Biochemist: What surface does this minibinder cover on the PepSY domain-containing protein from Bradyrhizobium?

Target: MRRALLMTSALLLATPASAEILSWDGVGPVRLGMNVKAAEQALKTKLLPRQLPFEDDQCYVTWRADGQDPGLGYVIEHGKVTVIQVYSSDGKAPHVADTHGLEIGAAEGAIEGAYGQVTKSLGFYDRGGNDVADTNAEHDPKDAKSDYSPEYQLEVESPDHKRSILFTAQAGKVIRLSTGLRPTVLEPEPCQ

Starting binder: MKYLVIFVTEKDGKQYTKEVETESDSMPAEVKFKMVKKYGDQVYALISKLPGGESFTLVKPLN

In silico complex, binder last:
Amino acid sequence: MRRALLMTSALLLATPASAEILSWDGVGPVRLGMNVKAAEQALKTKLLPRQLPFEDDQCYVTWRADGQDPGLGYVIEHGKVTVIQVYSSDGKAPHVADTHGLEIGAAEGAIEGAYGQVTKSLGFYDRGGNDVADTNAEHDPKDAKSDYSPEYQLEVESPDHKRSILFTAQAGKVIRLSTGLRPTVLEPEPCQ
Amino acid sequence: MKYLVIFVTEKDGKQYTKEVETESDSMPAEVKFKMVKKYGDQVYALISKLPGGESFTLVKPLN
């Protein structure tokens, strides 16, 4: 007489987490234009209150309060998500890719292959628009031998021109992605 | 990216500064956040340093 064999199949298959999808509409569950409470509900966690004393409540950058994905920065303007920044934090990139599978580490050329119309320009810090005369930090002779590669911005505008995906590339590789409202999405230091 | 972090300390009512260079892959806002979280109001300024230019952020004005 067999006793019951009911204790099978507690096998929890932990599937690898899919990359969260970056598009003109947002990243994963967070949509551009959500207020902070809606974004928190979508993330199932709190966003940090304003952390930087020189920002204000009408323009600041925040992060998940649970400490996950520190390389996902949320720009809050007038209580709404306007830009989501994706970058490596402490050498770790968030698991985020655009709708074509482009993520941090992707080849720069793949952007132009994926989108067709891409506006490429020198990155904000490489245009010479930041004059160092006020800080006078030019004069470390050791930097004269640096293998510095410029940053490039590759902008993909939405059809209505109100939003962009902004890729930042260096030495032929994507190092950052952002999605958001223009012109804020084009700023590396929004609210600053 | 390179950052120059300027700390302000106070002893006997006088302010003193210390400069530390650091490198980070993080965006400037996160670097500032981490510095403010770790050091609090000792952080005076953060400067993003690149060969073609710098940006200057005053985190806490002196006095």
């Amino acid at each position: 007489m067999r006793r019951a064999l009911l204790m099978t199949s507690a096998l929890l298959l932990a599937t690898p987490a899919s990359a969260e999808i970056l598009s003109w509409d947002g990243v994963g569950p967070v949509r551009l234009g959500m207020n902070v409470k809606a974004a928190e509900q979508a993330l199932k966690t709190k966003l940090l209150p304003r952390q930087l004393p020189f920002e204000d409540d009408q323009c600041y950058v925040t992060w998940r309060a649970d400490g996950q994905d520190p390389g996902l920065g949320y720009v809050i303007e007038h209580g709404k998500v306007t830009v989501i920044q994706v970058y490596s934090s402490d050498g770790k990139a968030p698991h985020v890719a655009d709708t074509h599978g482009l993520e941090i580490g992707a080849a720069e050329g793949a952007i132009e292959g994926a989108y067709g119309q891409v506006t490429k320009s020198l990155g904000f810090y490489d245009r010479g628009g930041n004059d160092v005369a006020d800080t006078n930090a030019e004069h470390d002779p050791k930097d004269a031998k640096s293998d510095y590669s410029p940053e490039y911005q590759l902008e993909v505008e939405s059809p209505d021109h109100k939003r962009s995906i902004l890729f930042t590339a260096q030495a032929g590789k994507v190092i950052r992605l952002s999605t958001g409202l223009r012109p804020t999405v084009l700023e590396p230091e929004p609210c600053q | 990216m390179k950052y120059l972090v300027i700390f302000v300390t106070e002893k006997d009512g006088k302010q003193y500064t210390k400069e530390v260079e650091t490198e980070s892959d993080s965006m400037p806002a996160e670097v500032k956040f981490k510095m403010v979280k770790k050091y609090g109001d000792q952080v005076y300024a953060l400067i993003s340093k690149l060969p073609g230019g710098e940006s200057f952020t005053l985190v806490k004005p002196l006095n």

Structural biologist: The binder's helix lies across a largely hydrophobic patch formed by target L52, F54, V61, W63 and Y87, with acidic D90 and E189 at the edges. Its third strand reaches target Y125 and Y148. Every structure and outcome here is predicted, and none is measured.

Biochemist: What does the substitution E54N do to the binder?

Structural biologist: It is predicted to be harmless, with no gain either. Neither side chain holds a steady contact from this loop, so the charge seems to matter little. The starting design remains the running best.

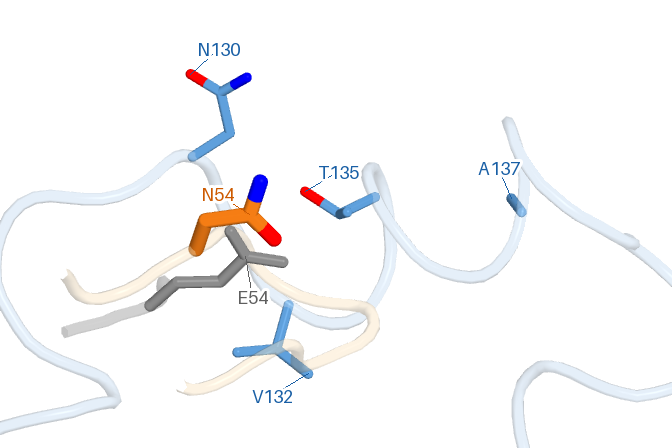
E54N near target N130, T135 and A137, with the old side chain gray, the new one orange and target residues blue. Each close-up shows one of several predicted models, with close polar atoms joined by dashes; some don't hold up in repeat predictions, and the text doesn't count them.

Biochemist: And E30V+V59W?

Structural biologist: That pair is predicted to be very harmful, leaving no reliable binding mode. Helix residue E30 lies against target W63, P70 and Y87 and hydrogen-bonds to Y87 and S89. Valine cannot make those bonds, a plausible cause, though the tryptophan at previously uninvolved loop position 59 could contribute.

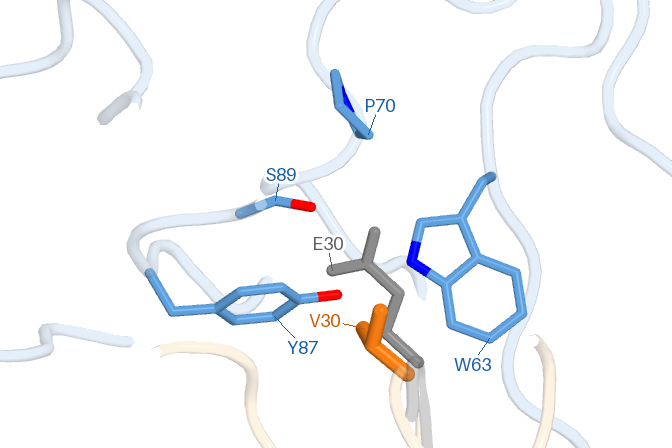
E30V with target W63, P70, Y87 and S89.

Biochemist: How about E30S+K32E?

Structural biologist: Very harmful too, by prediction, and the binder has no convincing placement. Serine is probably too short for E30's partners. K32, also helical, rests on target L52 and F54, hydrogen-bonds to Q192 and forms a salt bridge with E189, which glutamate would repel. Either substitution might suffice.

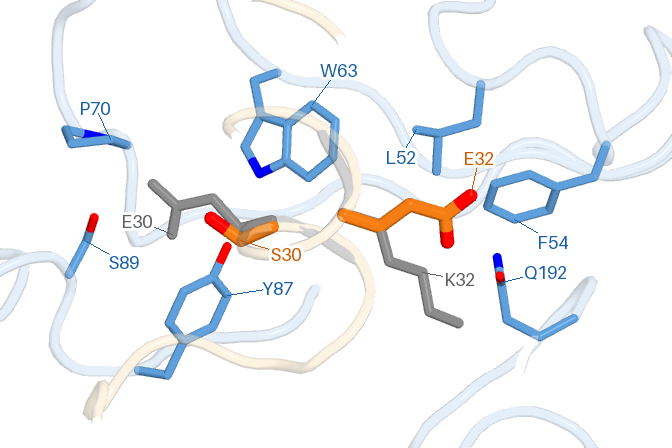
E30S+K32E superimposed on the earlier design, with target L52, F54, W63, Y87, S89 and Q192.

Biochemist: What happens with S55T?

Structural biologist: It is predicted to be harmless but brings no benefit. The loop serine has no stable partner, and threonine only grazes target F124 and Y125.

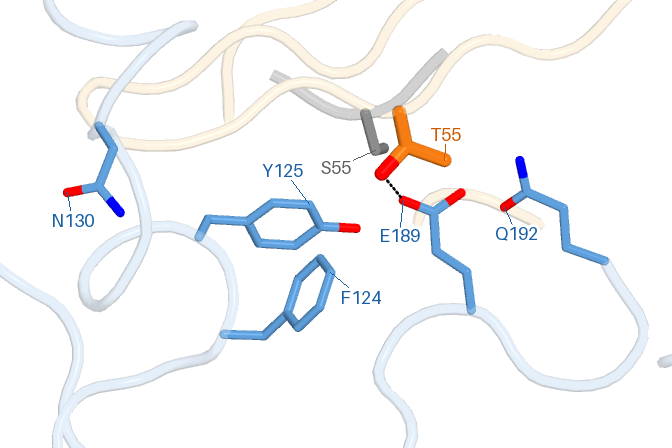
S55T near target F124, Y125 and N130.

Biochemist: And S26F?

Structural biologist: On its own it is predicted to be severely harmful, with no dependable docking arrangement. S26, in the loop before the helix, sits against target Y87 and makes a backbone hydrogen bond with S88. Such a close approach probably leaves no room for a ring.

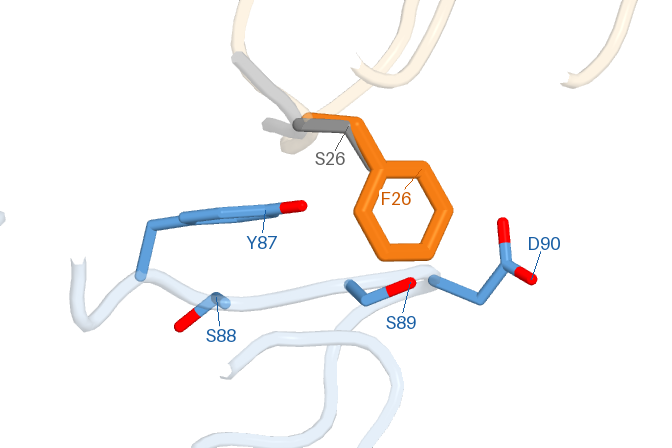
S26F superimposed on the earlier design, with target Y87, S88, S89 and D90.

Biochemist: What about Q42V?

Structural biologist: This one is predicted to be helpful and becomes the running best. The loop glutamine has no lasting contact, while valine brushes target P53 and F54. The binder repositions, bringing its P28 onto target Y125 and its A45 onto target F54, as its D25 leaves target S88. That reseating may matter more than valine's own light touch.

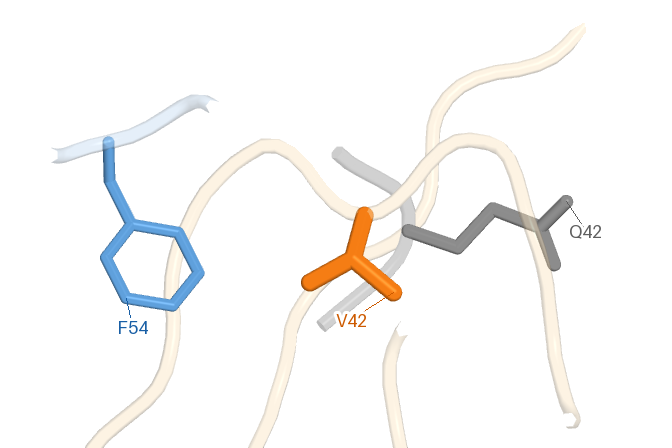
Q42V beside target F54, with the two designs superimposed.

Biochemist: Now F7L+P51R?

Structural biologist: The pair is predicted to be helpful, and both substitutions join the running best. Position 7, in the first strand, has no steady contact either way. In the third strand, proline only skims target Y148, whereas arginine lies against it and forms a salt bridge with target D126. Binder Y44 and L58 also gain contacts with target F54 and F124, respectively. The bridge is an attractive explanation, but this variant cannot apportion credit.

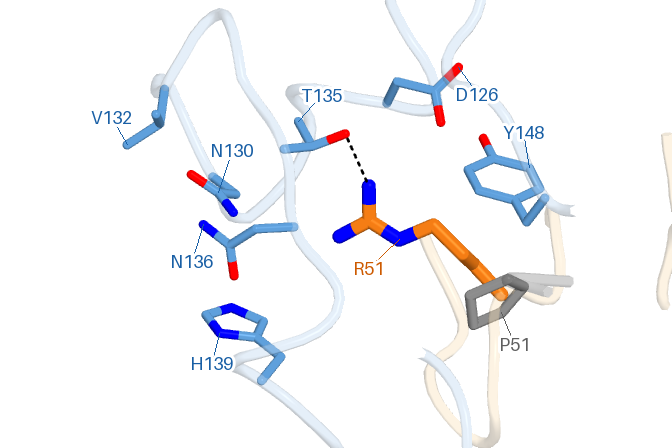
P51R with target D126, H139 and Y148.

Biochemist: How does S26Y+E30W fare?

Structural biologist: It is predicted to be very harmful, and no trustworthy complex emerges. Tyrosine probably crowds target Y87 and S88, as phenylalanine seems to, while tryptophan removes the carboxylate that bonds to target S89. Their effects cannot be separated.

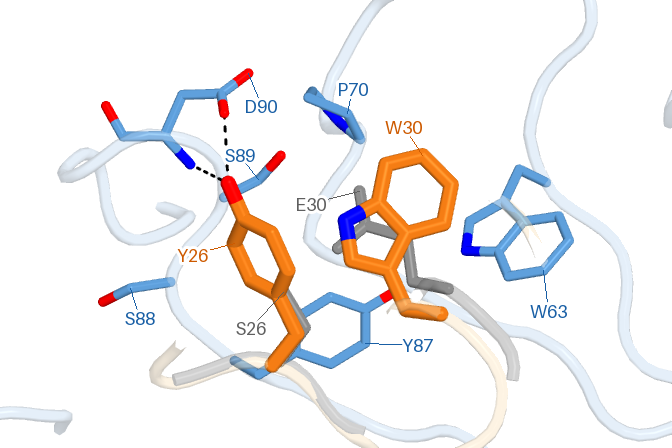
S26Y+E30W with target W63, Y87, S88 and S89.

Biochemist: And V43Y+I47L?

Structural biologist: Harmful, the prediction says. Both sit in the third strand. Tyrosine, like valine, hardly reaches target F54, and leucine trades isoleucine's packing on target E189 for glancing contacts with Y125 and E189. Binder S26 also loses its bond to target S88, and binder M27 leaves target P188, suggesting a looser fit.

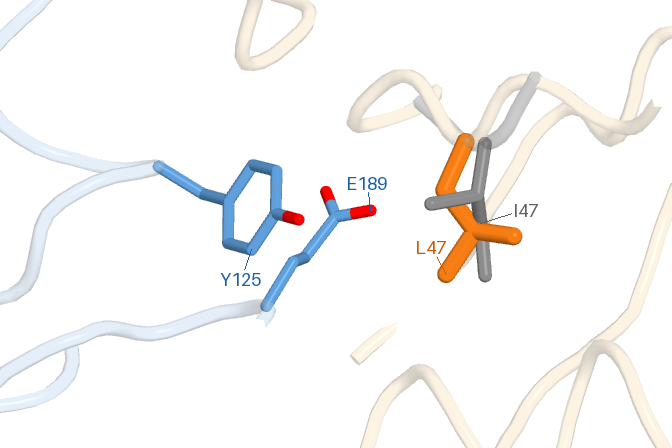
I47L with target Y125 and E189.

Biochemist: What does F33W+E54S do?

Structural biologist: It is predicted to be harmless, and the running best stands. On the helix, tryptophan keeps phenylalanine's contacts with target L48, Q51 and W63 and adds a hydrogen bond to Q51. Binder position 54 stays uninvolved. Losses elsewhere, including binder D25's bond to target R176, may offset the addition.

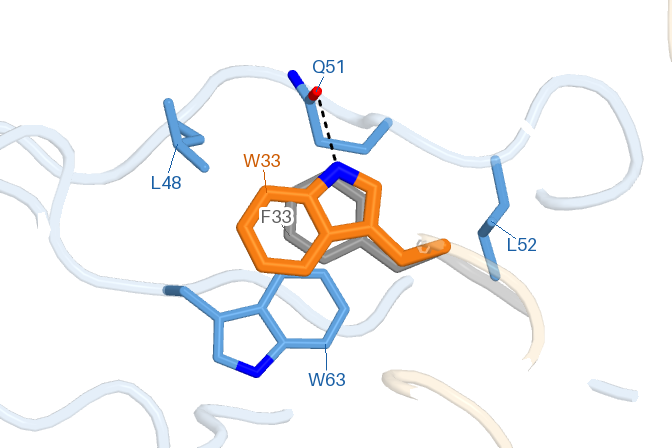
F33W with target L48, Q51, L52 and W63.

Biochemist: And A29S+L58N?

Structural biologist: Prediction puts it level with the running best, so it is harmless but not kept. Serine, nearly as small as alanine, still fits between the helix and target V61 and W63. In the loop, asparagine exchanges leucine's contacts with target F124 and E189 for one with Y125.

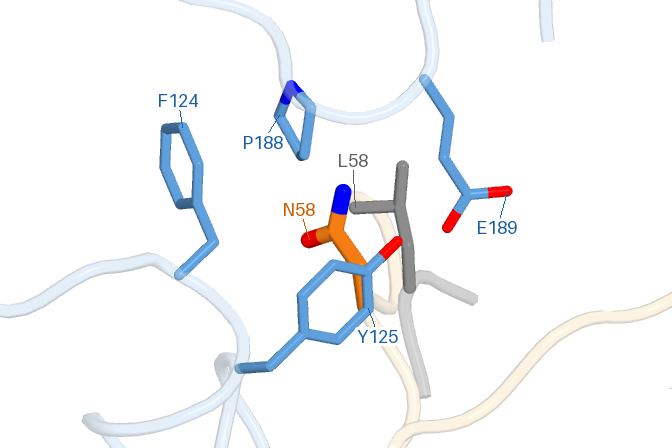
L58N with target F124, Y125, P188 and E189.

Biochemist: What about F33L+G52A?

Structural biologist: This variant is predicted to be harmful. Leucine retains target Q51 and W63 but loses L48, and binder E30, Y44 and L58 each lose packing. Loop position 52 has no steady contact either way, though replacing glycine could restrict the backbone. The cause remains unclear.

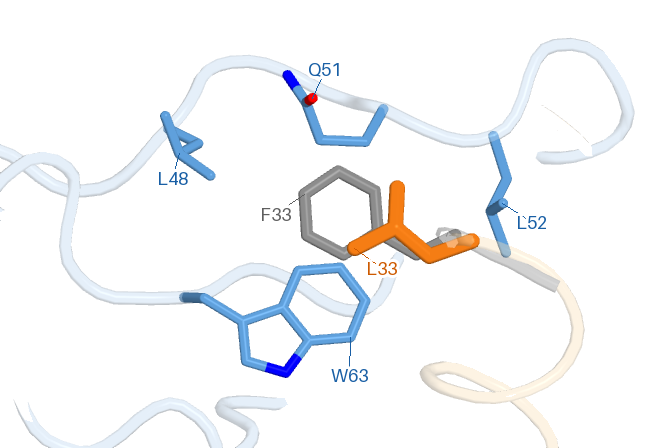
F33L with target L48, Q51, L52 and W63.

Biochemist: And K32G+R51H?

Structural biologist: Together they are predicted to be severely harmful, without a credible bound arrangement. Glycine removes the lysine's packing and polar bonds and may destabilize the helix. Histidine, shorter than arginine and mostly neutral, is unlikely to preserve the bridge to target D126.

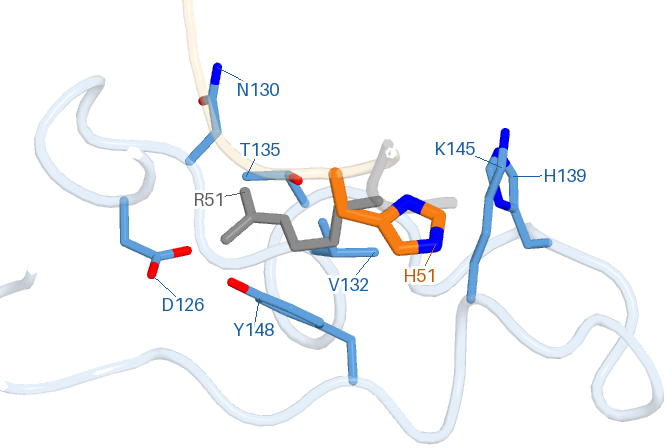
R51H with target D126, H139 and Y148.

Biochemist: What comes of F33Y+R51P?

Structural biologist: It is predicted to be harmless, leaving the running best unchanged. Tyrosine keeps target Q51 and W63 but not L48. Proline rests on target Y148 without the D126 bridge. That bridge therefore looks dispensable here, which casts suspicion on K32G in the previous variant.

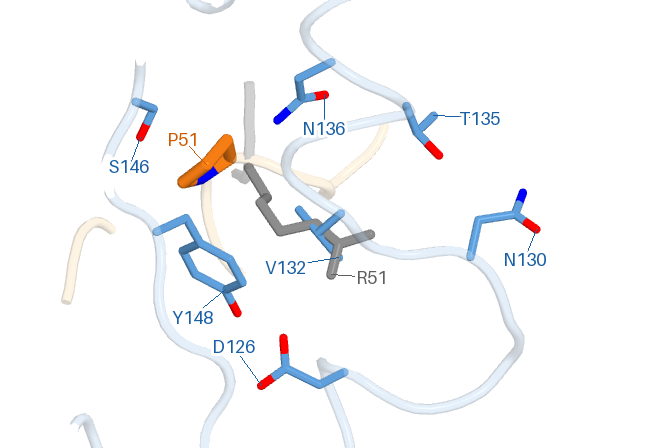
R51P with target D126, S146 and Y148.

Biochemist: How about M1N+K34N?

Structural biologist: The predicted effect is harmful. At the start of the first strand, asparagine hydrogen-bonds to target E151, where methionine packs. On the helix, replacing K34 removes a salt bridge with target D90. That is a plausible cause, though binder D25, S26 and M27 also lose interactions.

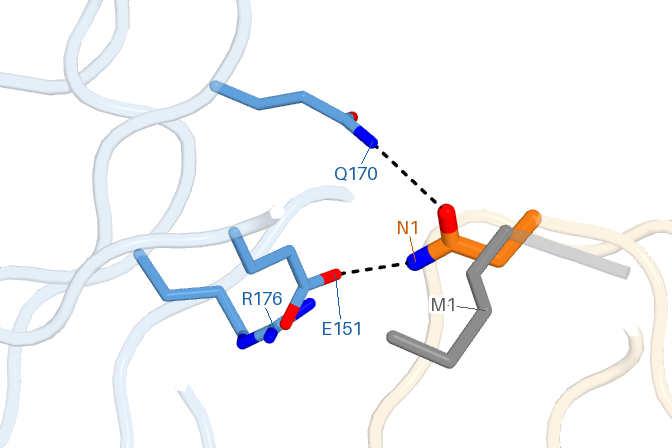
M1N with target E151, Q170 and R176.

Biochemist: What does S55T do on the current running best?

Structural biologist: Again it is predicted to be harmless and is not carried forward. Neither serine nor threonine engages the target steadily, and a new hydrogen bond from binder R51 to target Y148 brings no evident gain.

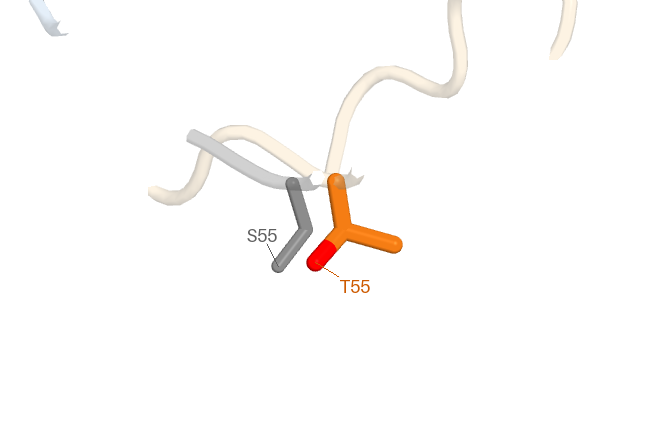
S55T, with no target residue close enough to be drawn.

Biochemist: And F33A+S48R?

Structural biologist: It is predicted to be helpful and becomes the running best. Alanine keeps only target W63 from phenylalanine's contacts. In the third strand, serine has no steady partner, but arginine hydrogen-bonds to the backbone of target T135 and A137, lies against N136 and forms a salt bridge with E138. The binder shifts, and its K2 pairs with target D140. Arginine's reach and charge suit this acidic stretch, though the smaller alanine may help the binder resettle.

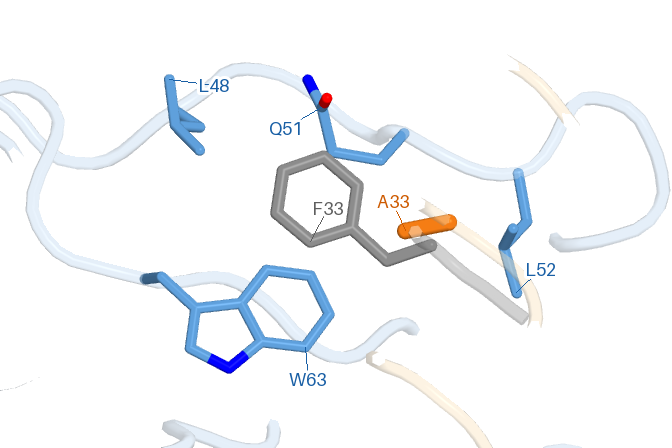
F33A with target L48, Q51, L52 and W63.

Biochemist: Which design is best overall?

Structural biologist: That one, carrying F7L+F33A+Q42V+S48R+P51R. It is predicted to be far better than the start, with a confidently modelled interface.

Final binder: MKYLVILVTEKDGKQYTKEVETESDSMPAEVKAKMVKKYGDVVYALIRKLRGGESFTLVKPLN

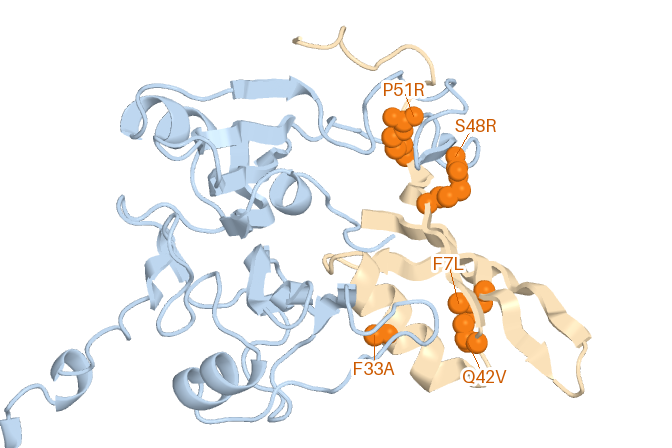
The whole final complex, with the target pale blue, the binder pale orange and side chains that differ from the start as orange spheres.

Biochemist: So what does this target want from a binder?

Structural biologist: The predictions favor a helix seated on the hydrophobic patch, preceded by a small residue at binder position 26. They favor keeping E30 for hydrogen bonds to target Y87 and S89, K32 against target L52 and F54, and K34 beside target D90, although those three are only ever changed in pairs with other substitutions. Alanine or serine suits binder position 29, valine is preferred to glutamine at 42, and 33 need not be aromatic.

In the final model, binder R48, K49 and R51 supply long, positive side chains to the acidic region around target D126, E138 and E151, while K49 and R51 also bond backbone to backbone with the target. The predictions argue against aromatic residues at binder position 26, and more tentatively against giving up the charges at 30, 32 and 34.